User: The target is a toxin from Alphaproteobacteria.

Target sequence: MSEYRLTQDADDDLLKLFLYGFETFGLAQAEAYRQDMTRCFQLLADNPRLGRKADEFAPGARRHEHANHVIFYDEQRDGVLIIGIVHERSLRRLGGAKTDR

Starting nanobody: EVQLVESGGRLVRTGGSLRLSCAASGFTNISGFMGWFRQAPGKEREVVAAISVSNGFKWHADFVKGRFTISRDNAKNTVYLQMNSLKPEDTAVYYCAAWDLLEVSDSDGKVEYWGQGTQVTVSS

Predicted structure:
């Protein structure tokens, strides 16, 4: 049984990206992107080692690229813990574990 | 089964204040948000404010920042929108909504729920 959970920071990231998409592209596109993101969380839960090691972000973390974002997560016994969702443009800047600009 | 009921919309003068309420029943979604959307005649629906169900994180659109404040009473399963310094351009039907941001729609479950709306009219 593979499950995913989000930290409070990742919950906030998901809410922010959904609302940004709604304001910028409209409800239909924001909902489609949110659903694709959630399907990606399940893919990672089913395949915890799919992402690359990302110890530079946080000790023991992994990262996986999905569309215009990078998902950071920890492996768990029964899946994954999503610890951050960061837009790829934001990652071009050296900000450490989790940065919003 | 799931119901969102807005209340509090009425006619107010420019500069006035109003508090909207949204009572939720029939679900215990904890992986998303509740929020307020509005639609003026001839315009697209736009998000006004949202509050995270899990941790209370609040978000407000730029056009209402400093004037509107979202809040939630978890014990009553109720979300509020305090609207201050109202302007004629705030005239719209205000909808309460709830979203399960972690649900995938390839199941038969719904991921979004909408209230019927409450009219807010701001006169000059």
């Amino acid at each position: 049984m593979s499950e995913y959970r989000l930290t409070q920071d990742a919950d906030d990231d998901l809410l922010k990206l959904f609302l940004y998409g709604f304001e910028t592209f409209g409800l239909a596109q924001a909902e489609a992107y949110r659903q694709d993101m959630t399907r990606c969380f399940q893919l990672l839960a089913d395949n915890p080692r799919l992402g690359r090691k990302a110890d530079e972000f946080a000790p023991g973390a992994r990262r996986h690229e999905h569309a215009n974002h990078v998902i950071f997560y920890d492996e768990q016994r029964d899946g994954v813990l999503i610890i951050g969702i960061v837009h790829e443009r934001s990652l071009r800047r050296l900000g450490g574990a989790k940065t919003d600009r | 089964e799931v119901q969102l009921v807005e209340s509090g919309g009425r006619l107010v003068r420019t500069g006035g204040s109003l508090r909207l309420s949204c009572a939720a029943s029939g679900f215990t979604n904890i992986s998303g948000f509740m929020g307020w959307f509005r639609q003026a005649p001839g315009k697209e629906r736009e998000v006004v404010a949202a509050i995270s169900v899990s941790n209370g994180f609040k978000w407000h659109a730029d056009f209402v920042k400093g004037r509107f404040t979202i809040s939630r009473d978890n014990a009553k399963n109720t979300v509020y929108l305090q609207m201050n310094s109202l302007k004629p351009e705030d005239t719209a039907v205000y909808y309460c909504a709830a979203w399960d941001l972690l649900e995938v729609s390839d199941s038969d479950g719904k991921v979004e729920y909408w209230g019927q709306g409450t009219q807010v009219t701001v006169s000059s």

Model: All structures and binding effects discussed here are computed predictions that only experiments could confirm.

User: Numbering each chain sequentially, what does N55D/F57T/W59R do to the nanobody?

Model: It is predicted to bind far worse than the starting design. In the original CDR2, Asn55 hydrogen-bonds to target Asp12, Phe57 lies against target Asp12, Leu15 and Lys16, and Trp59 covers target Leu19 and Glu23. The variant has no reliable pose, but stripping two aromatic rings from this helix and placing an acid beside Asp12 could both hurt.

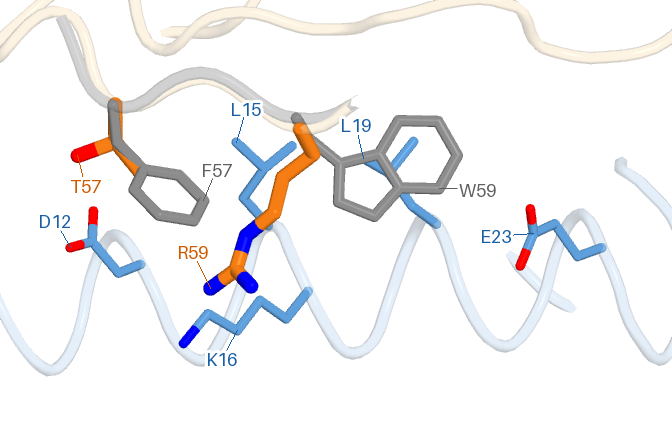
W59R and F57T overlaid on the earlier pose near target Asp12, Leu15, Lys16, Leu19 and Glu23, with old side chains gray, new ones orange and target residues blue. Each close-up shows one of several predicted models, with close polar atoms joined by dashes; the description keeps to bonds found in a majority of the models.

User: What about F33L/E103Q/V104G?

Model: Predicted affinity falls sharply, and the binding geometry becomes uncertain. Phe33 in CDR1 originally meets target Leu15, Phe18 and Leu19, a hydrophobic patch that leucine may cover less fully. In CDR3, the Glu103 backbone bonds to target Arg34, while Val104 grazes target Thr38 and Arg39. Glycine might loosen that loop, though the effects cannot be separated.

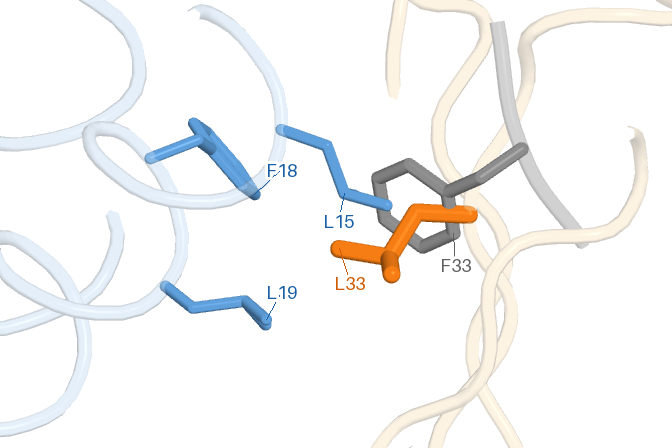
F33L beside target Leu15, Phe18 and Leu19.

User: And V111Y alone?

Model: It ranks far worse. Val111 in CDR3 only brushes target Glu31 and Arg34. A bulky tyrosine may crowd this edge or reshape the loop, but there is no dependable pose to show it.

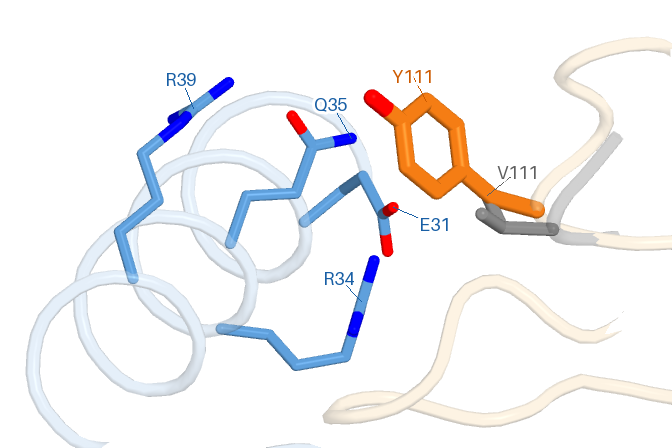
V111Y overlaid on the earlier pose near target Glu31 and Arg34.

User: How does F57D/W99F/L102Y fare?

Model: It is expected to reduce affinity greatly, and its placement is unresolved. In the starting CDR3, Trp99 contacts target Phe18 and Leu27 and hydrogen-bonds to Glu31, while Leu102 nestles against target Leu6 and Phe41. Phenylalanine lacks tryptophan's hydrogen-bond donor, tyrosine may fit the leucine's site poorly, and binder Asp57 could repel target Asp12.

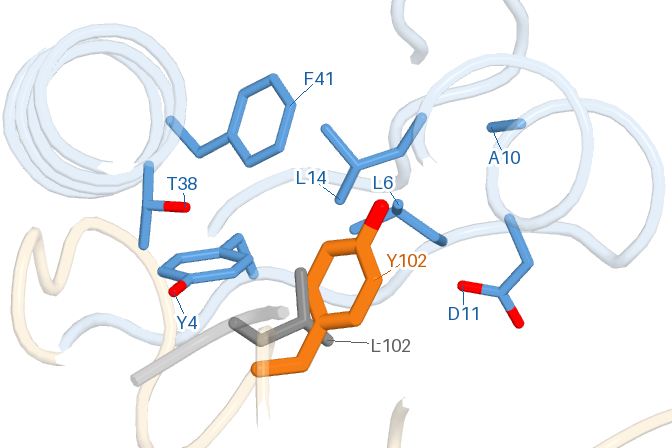
L102Y overlaid on the earlier pose near target Tyr4, Leu6, Leu14 and Phe41.

User: What happens with F33M/N55E/L101N?

Model: Predicted binding is far worse, with no trustworthy pose. Leu101 in CDR3 normally sits among target Leu14, Leu15, Phe18 and Arg34, a largely greasy site that probably disfavors polar asparagine. The binder also loses its Phe33 ring and gains an acid near target Asp12.

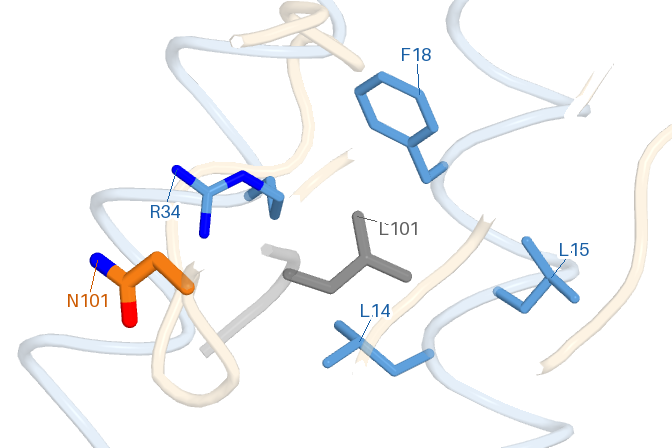
L101N overlaid on the earlier pose among target Leu14, Leu15, Phe18 and Arg34.

User: And W99F/L102Y/D106Y?

Model: This variant also ranks far worse and cannot be placed reliably. Binder Asp106 has no lasting target contact, so suspicion falls on the other two mutations, which alter the packing against target Phe18, Leu27, Leu6 and Phe41. Neither is tested alone.

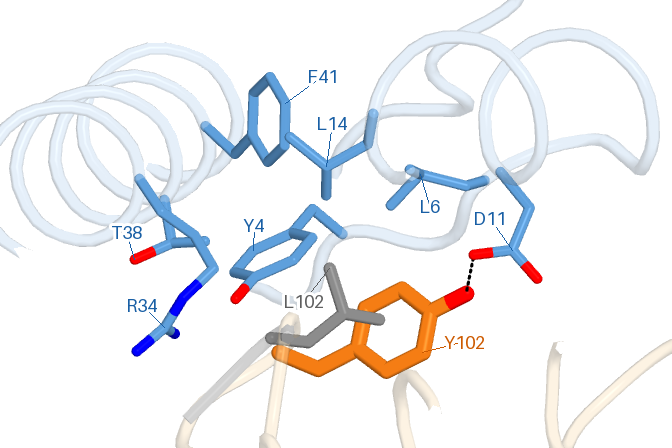
L102Y near target Tyr4, Leu6, Leu14 and Phe41.

User: What does S52T/F57Y/S105G do?

Model: It is predicted to diminish binding greatly. Originally, binder Ser52 skims target Leu15, binder Phe57 rests on the same helix, and binder Ser105 hydrogen-bonds to target Gln35. Extra bulk in CDR2 or the missing hydroxyl in CDR3 could matter, but no clear pose emerges.

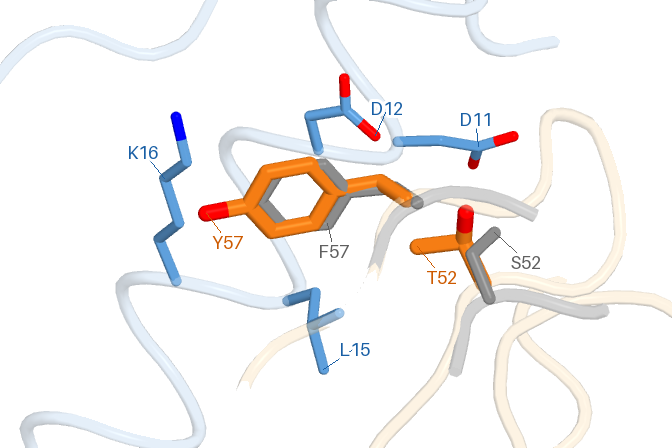
F57Y and S52T near target Asp12, Leu15 and Lys16.

User: What about W99I?

Model: Predicted affinity falls steeply, leaving the new contacts unknown. Isoleucine branches close to the backbone and may be the wrong shape to reach target Phe18 as tryptophan does. Its side chain also cannot bond to target Glu31.

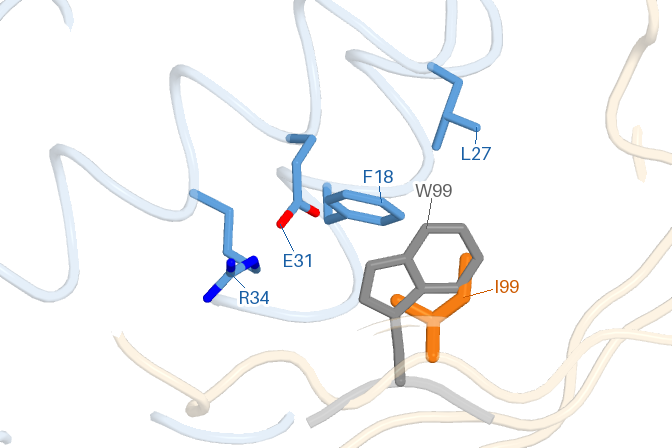
W99I near target Phe18, Leu27, Glu31 and Arg34.

User: And N55Q?

Model: It ranks far worse. Glutamine keeps the amide but adds a carbon, suggesting that the bond to target Asp12, or the CDR2 turn itself, depends on asparagine's geometry. Without a credible pose, that remains an inference.

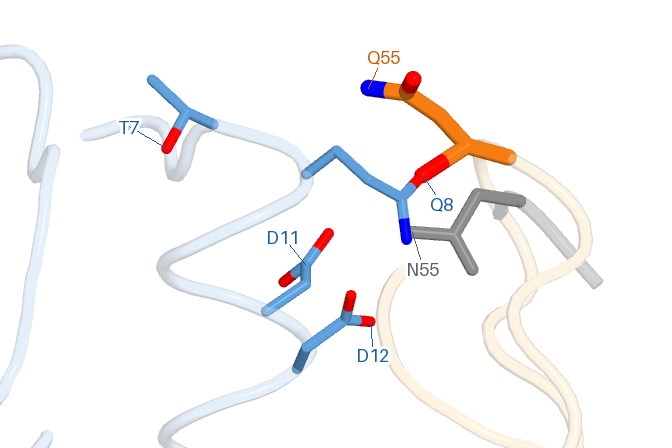
N55Q near target Gln8, Asp11 and Asp12.

User: How does E103A do?

Model: It is predicted to bind better and replaces the starting design as the current lead. The hydrogen bond to target Arg34 comes from the backbone, so alanine keeps it. The acid appears dispensable, although the contacts do not explain the gain.

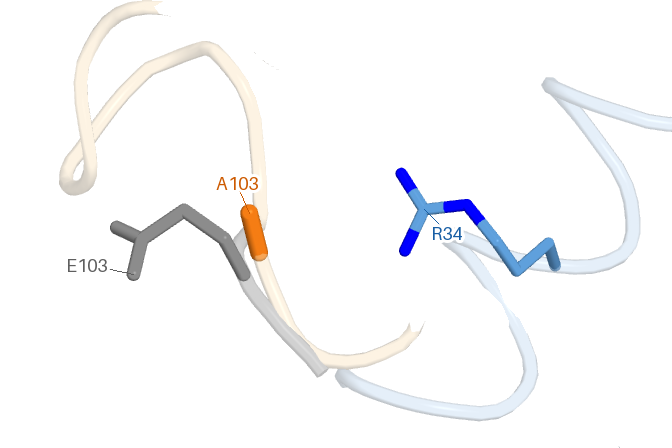
E103A beside target Arg34.

User: What does adding S31H/W99M/E112L do?

Model: It is expected to enhance affinity, and all three mutations join E103A in the current lead. In CDR1, Ser31 has no stable contact, whereas His31 rests against target Asp11 and hydrogen-bonds to it. Binder Met99 gives up tryptophan's contacts with target Leu27 and Glu31 but keeps Phe18 and adds Arg34, perhaps bending where isoleucine and phenylalanine cannot. Binder Leu112 removes a negative charge near target Glu31 and touches target Leu27.

Elsewhere, framework Val47 gains target Glu23, while binder Leu101 and Val104 lose packing against target Arg34 and Thr38, respectively. No single mutation can take the credit.

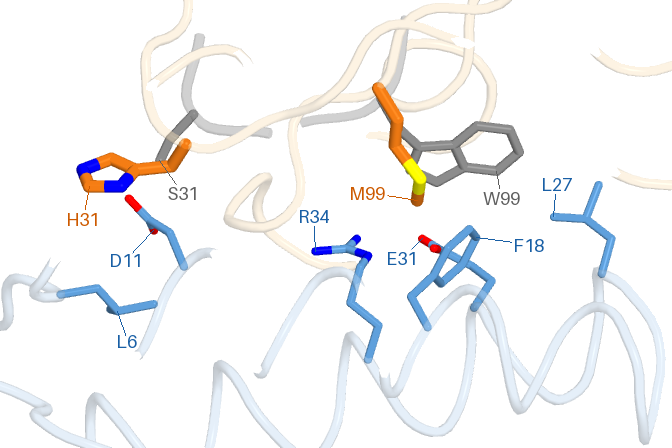
W99M and S31H with target Asp11, Phe18, Leu27, Glu31 and Arg34.

User: What about F57M?

Model: Predicted affinity is essentially unchanged, so the current lead keeps Phe57. Methionine preserves the contacts with target Asp12 and Lys16 and also reaches Leu15, suggesting that a flexible hydrophobic chain can stand in for the ring.

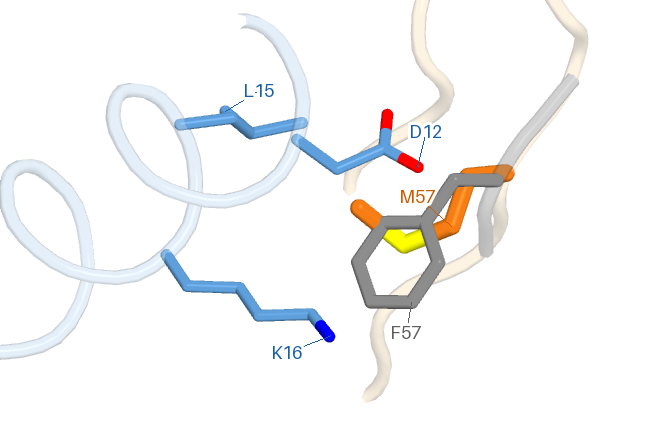
F57M against target Asp12, Leu15 and Lys16.

User: And F33I?

Model: This mutation is predicted to diminish binding severely. The lead's Phe33 touches target Leu15 and Phe18, but isoleucine reaches only Leu15. Binder Asn55, Phe57 and Leu101 also lose packing against target Gln8, Asp12 and Phe18, respectively, so the ring may help seat the neighboring loops.

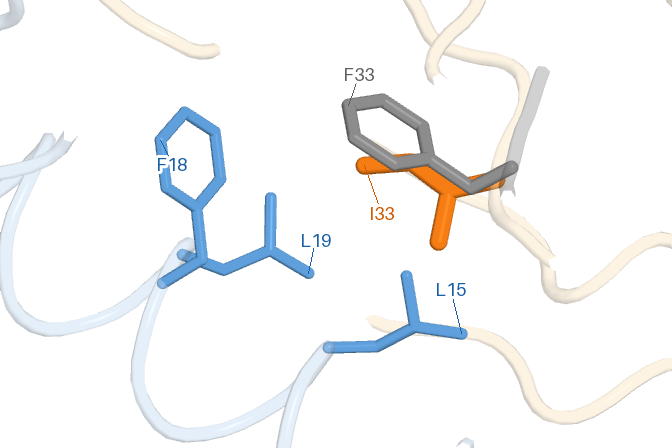
F33I near target Leu15, Phe18 and Leu19.

User: What does H31D do?

Model: It ranks worse than the current lead. Histidine's hydrogen bond and packing with target Asp11 disappear, and aspartate finds no stable partner, plausibly because the two acids repel.

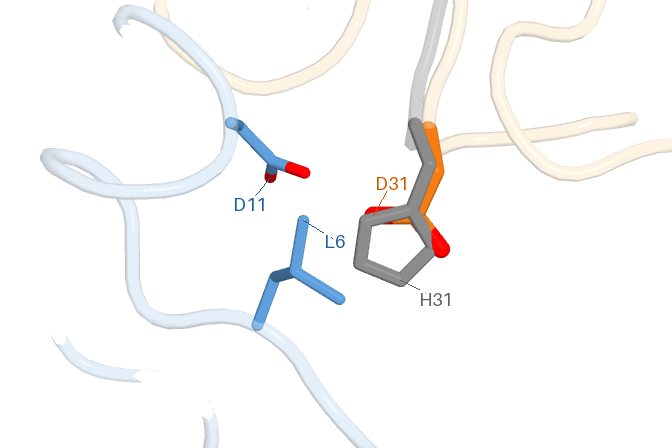
H31D near target Leu6 and Asp11.

User: How about S105E/D108G/V111Y?

Model: Predicted affinity falls. The lead's Ser105 lies against target Gln35 and hydrogen-bonds to Arg39, whereas glutamate loses that bond and only grazes Gln35. Binder Tyr111 makes closer contact with target Glu31 than valine does, apparently without compensating. Binder position 108 has no persistent contact either way.

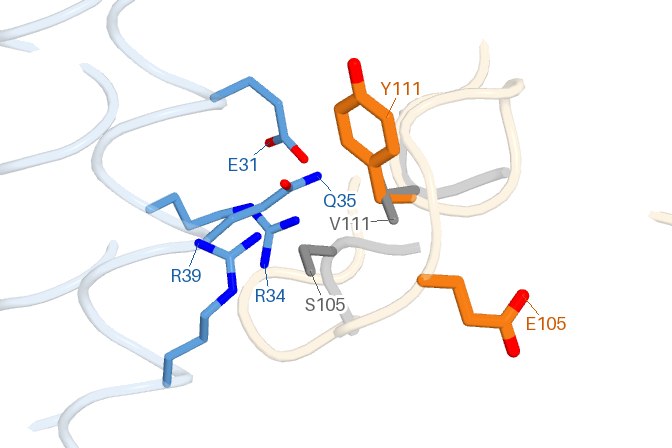
S105E and V111Y near target Glu31, Arg34, Gln35 and Arg39.

User: And S105E/G109E/V111Y?

Model: It is predicted to bind worse too. Binder Glu105 stays against target Gln35 but again lacks the Arg39 bond. Binder Tyr111, like valine, only skims target Glu31 and Arg34, and position 109 remains unengaged. The two recurring mutations are plausible causes, especially as V111Y alone ranks poorly in the starting design.

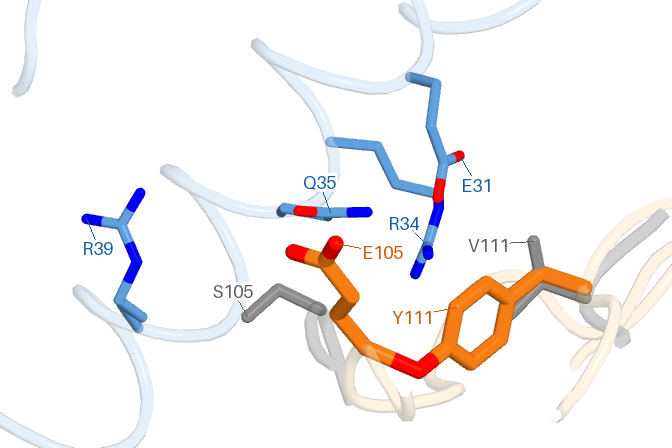
S105E and V111Y with target Glu31, Arg34, Gln35 and Arg39.

User: What happens with F57R/A103L/L112D?

Model: It is expected to reduce affinity, so the current lead stands. Binder Arg57 keeps target Asp12 and trades Lys16 for a salt bridge to Asp9, while binder Leu103 retains the backbone bond to target Arg34. Binder Asp112 loses target Leu27 and puts a negative charge back near Glu31, a likely liability that is not isolated here. Binder Phe33 and Val104 gain target Leu19 and Thr38, respectively, but binder Met99 loses target Arg34.

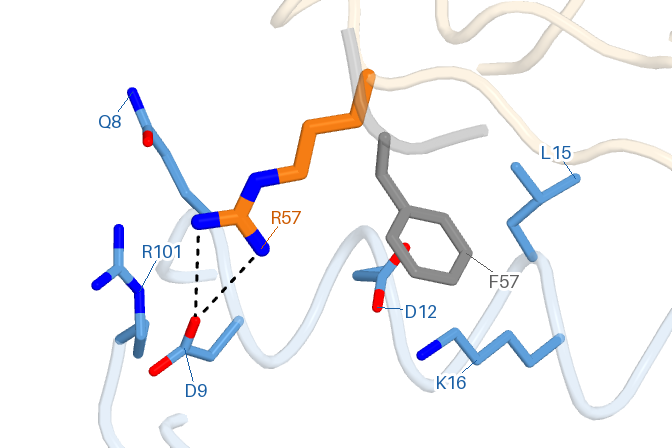
F57R near target Asp9, Asp12, Leu15 and Lys16.

User: Which design is best overall?

Model: The one carrying S31H/W99M/E103A/L112 in place of the original residues, that is, S31H/W99M/E103A/E112L, ranks far better than the start, with moderate confidence in its modelled interface.

Final sequence: EVQLVESGGRLVRTGGSLRLSCAASGFTNIHGFMGWFRQAPGKEREVVAAISVSNGFKWHADFVKGRFTISRDNAKNTVYLQMNSLKPEDTAVYYCAAMDLLAVSDSDGKVLYWGQGTQVTVSS

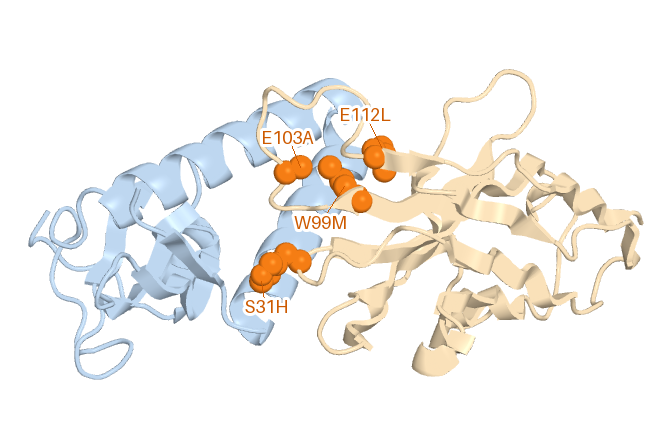
The final complex, with the target pale blue, the binder pale orange and side chains that differ from the start as orange spheres.

User: What does this target want from a binder?

Model: The predictions favor well-fitted hydrophobic coverage of the target helix bearing Leu15, Phe18, Leu19 and Phe22. The binder supplies it through aromatic Phe33, flexible Met99, Leu101, Trp59 and framework Phe37 and Val47, with phenylalanine or methionine at 57. Binder Leu102 extends the packing to target Tyr4, Leu6 and Phe41, and binder Leu112 covers target Leu27.

Around that core, they favor hydrogen bonds from binder His31 and Ser54 to target Asp11, Asn55 to target Asp12, and Ser105 to target Arg39. Alanine suffices at 103, where the backbone makes the bond. They argue against acids facing target Asp11, Asp12 or Glu31, and against isoleucine at binder positions 33 or 99, glutamine at 55 and tyrosine at 111.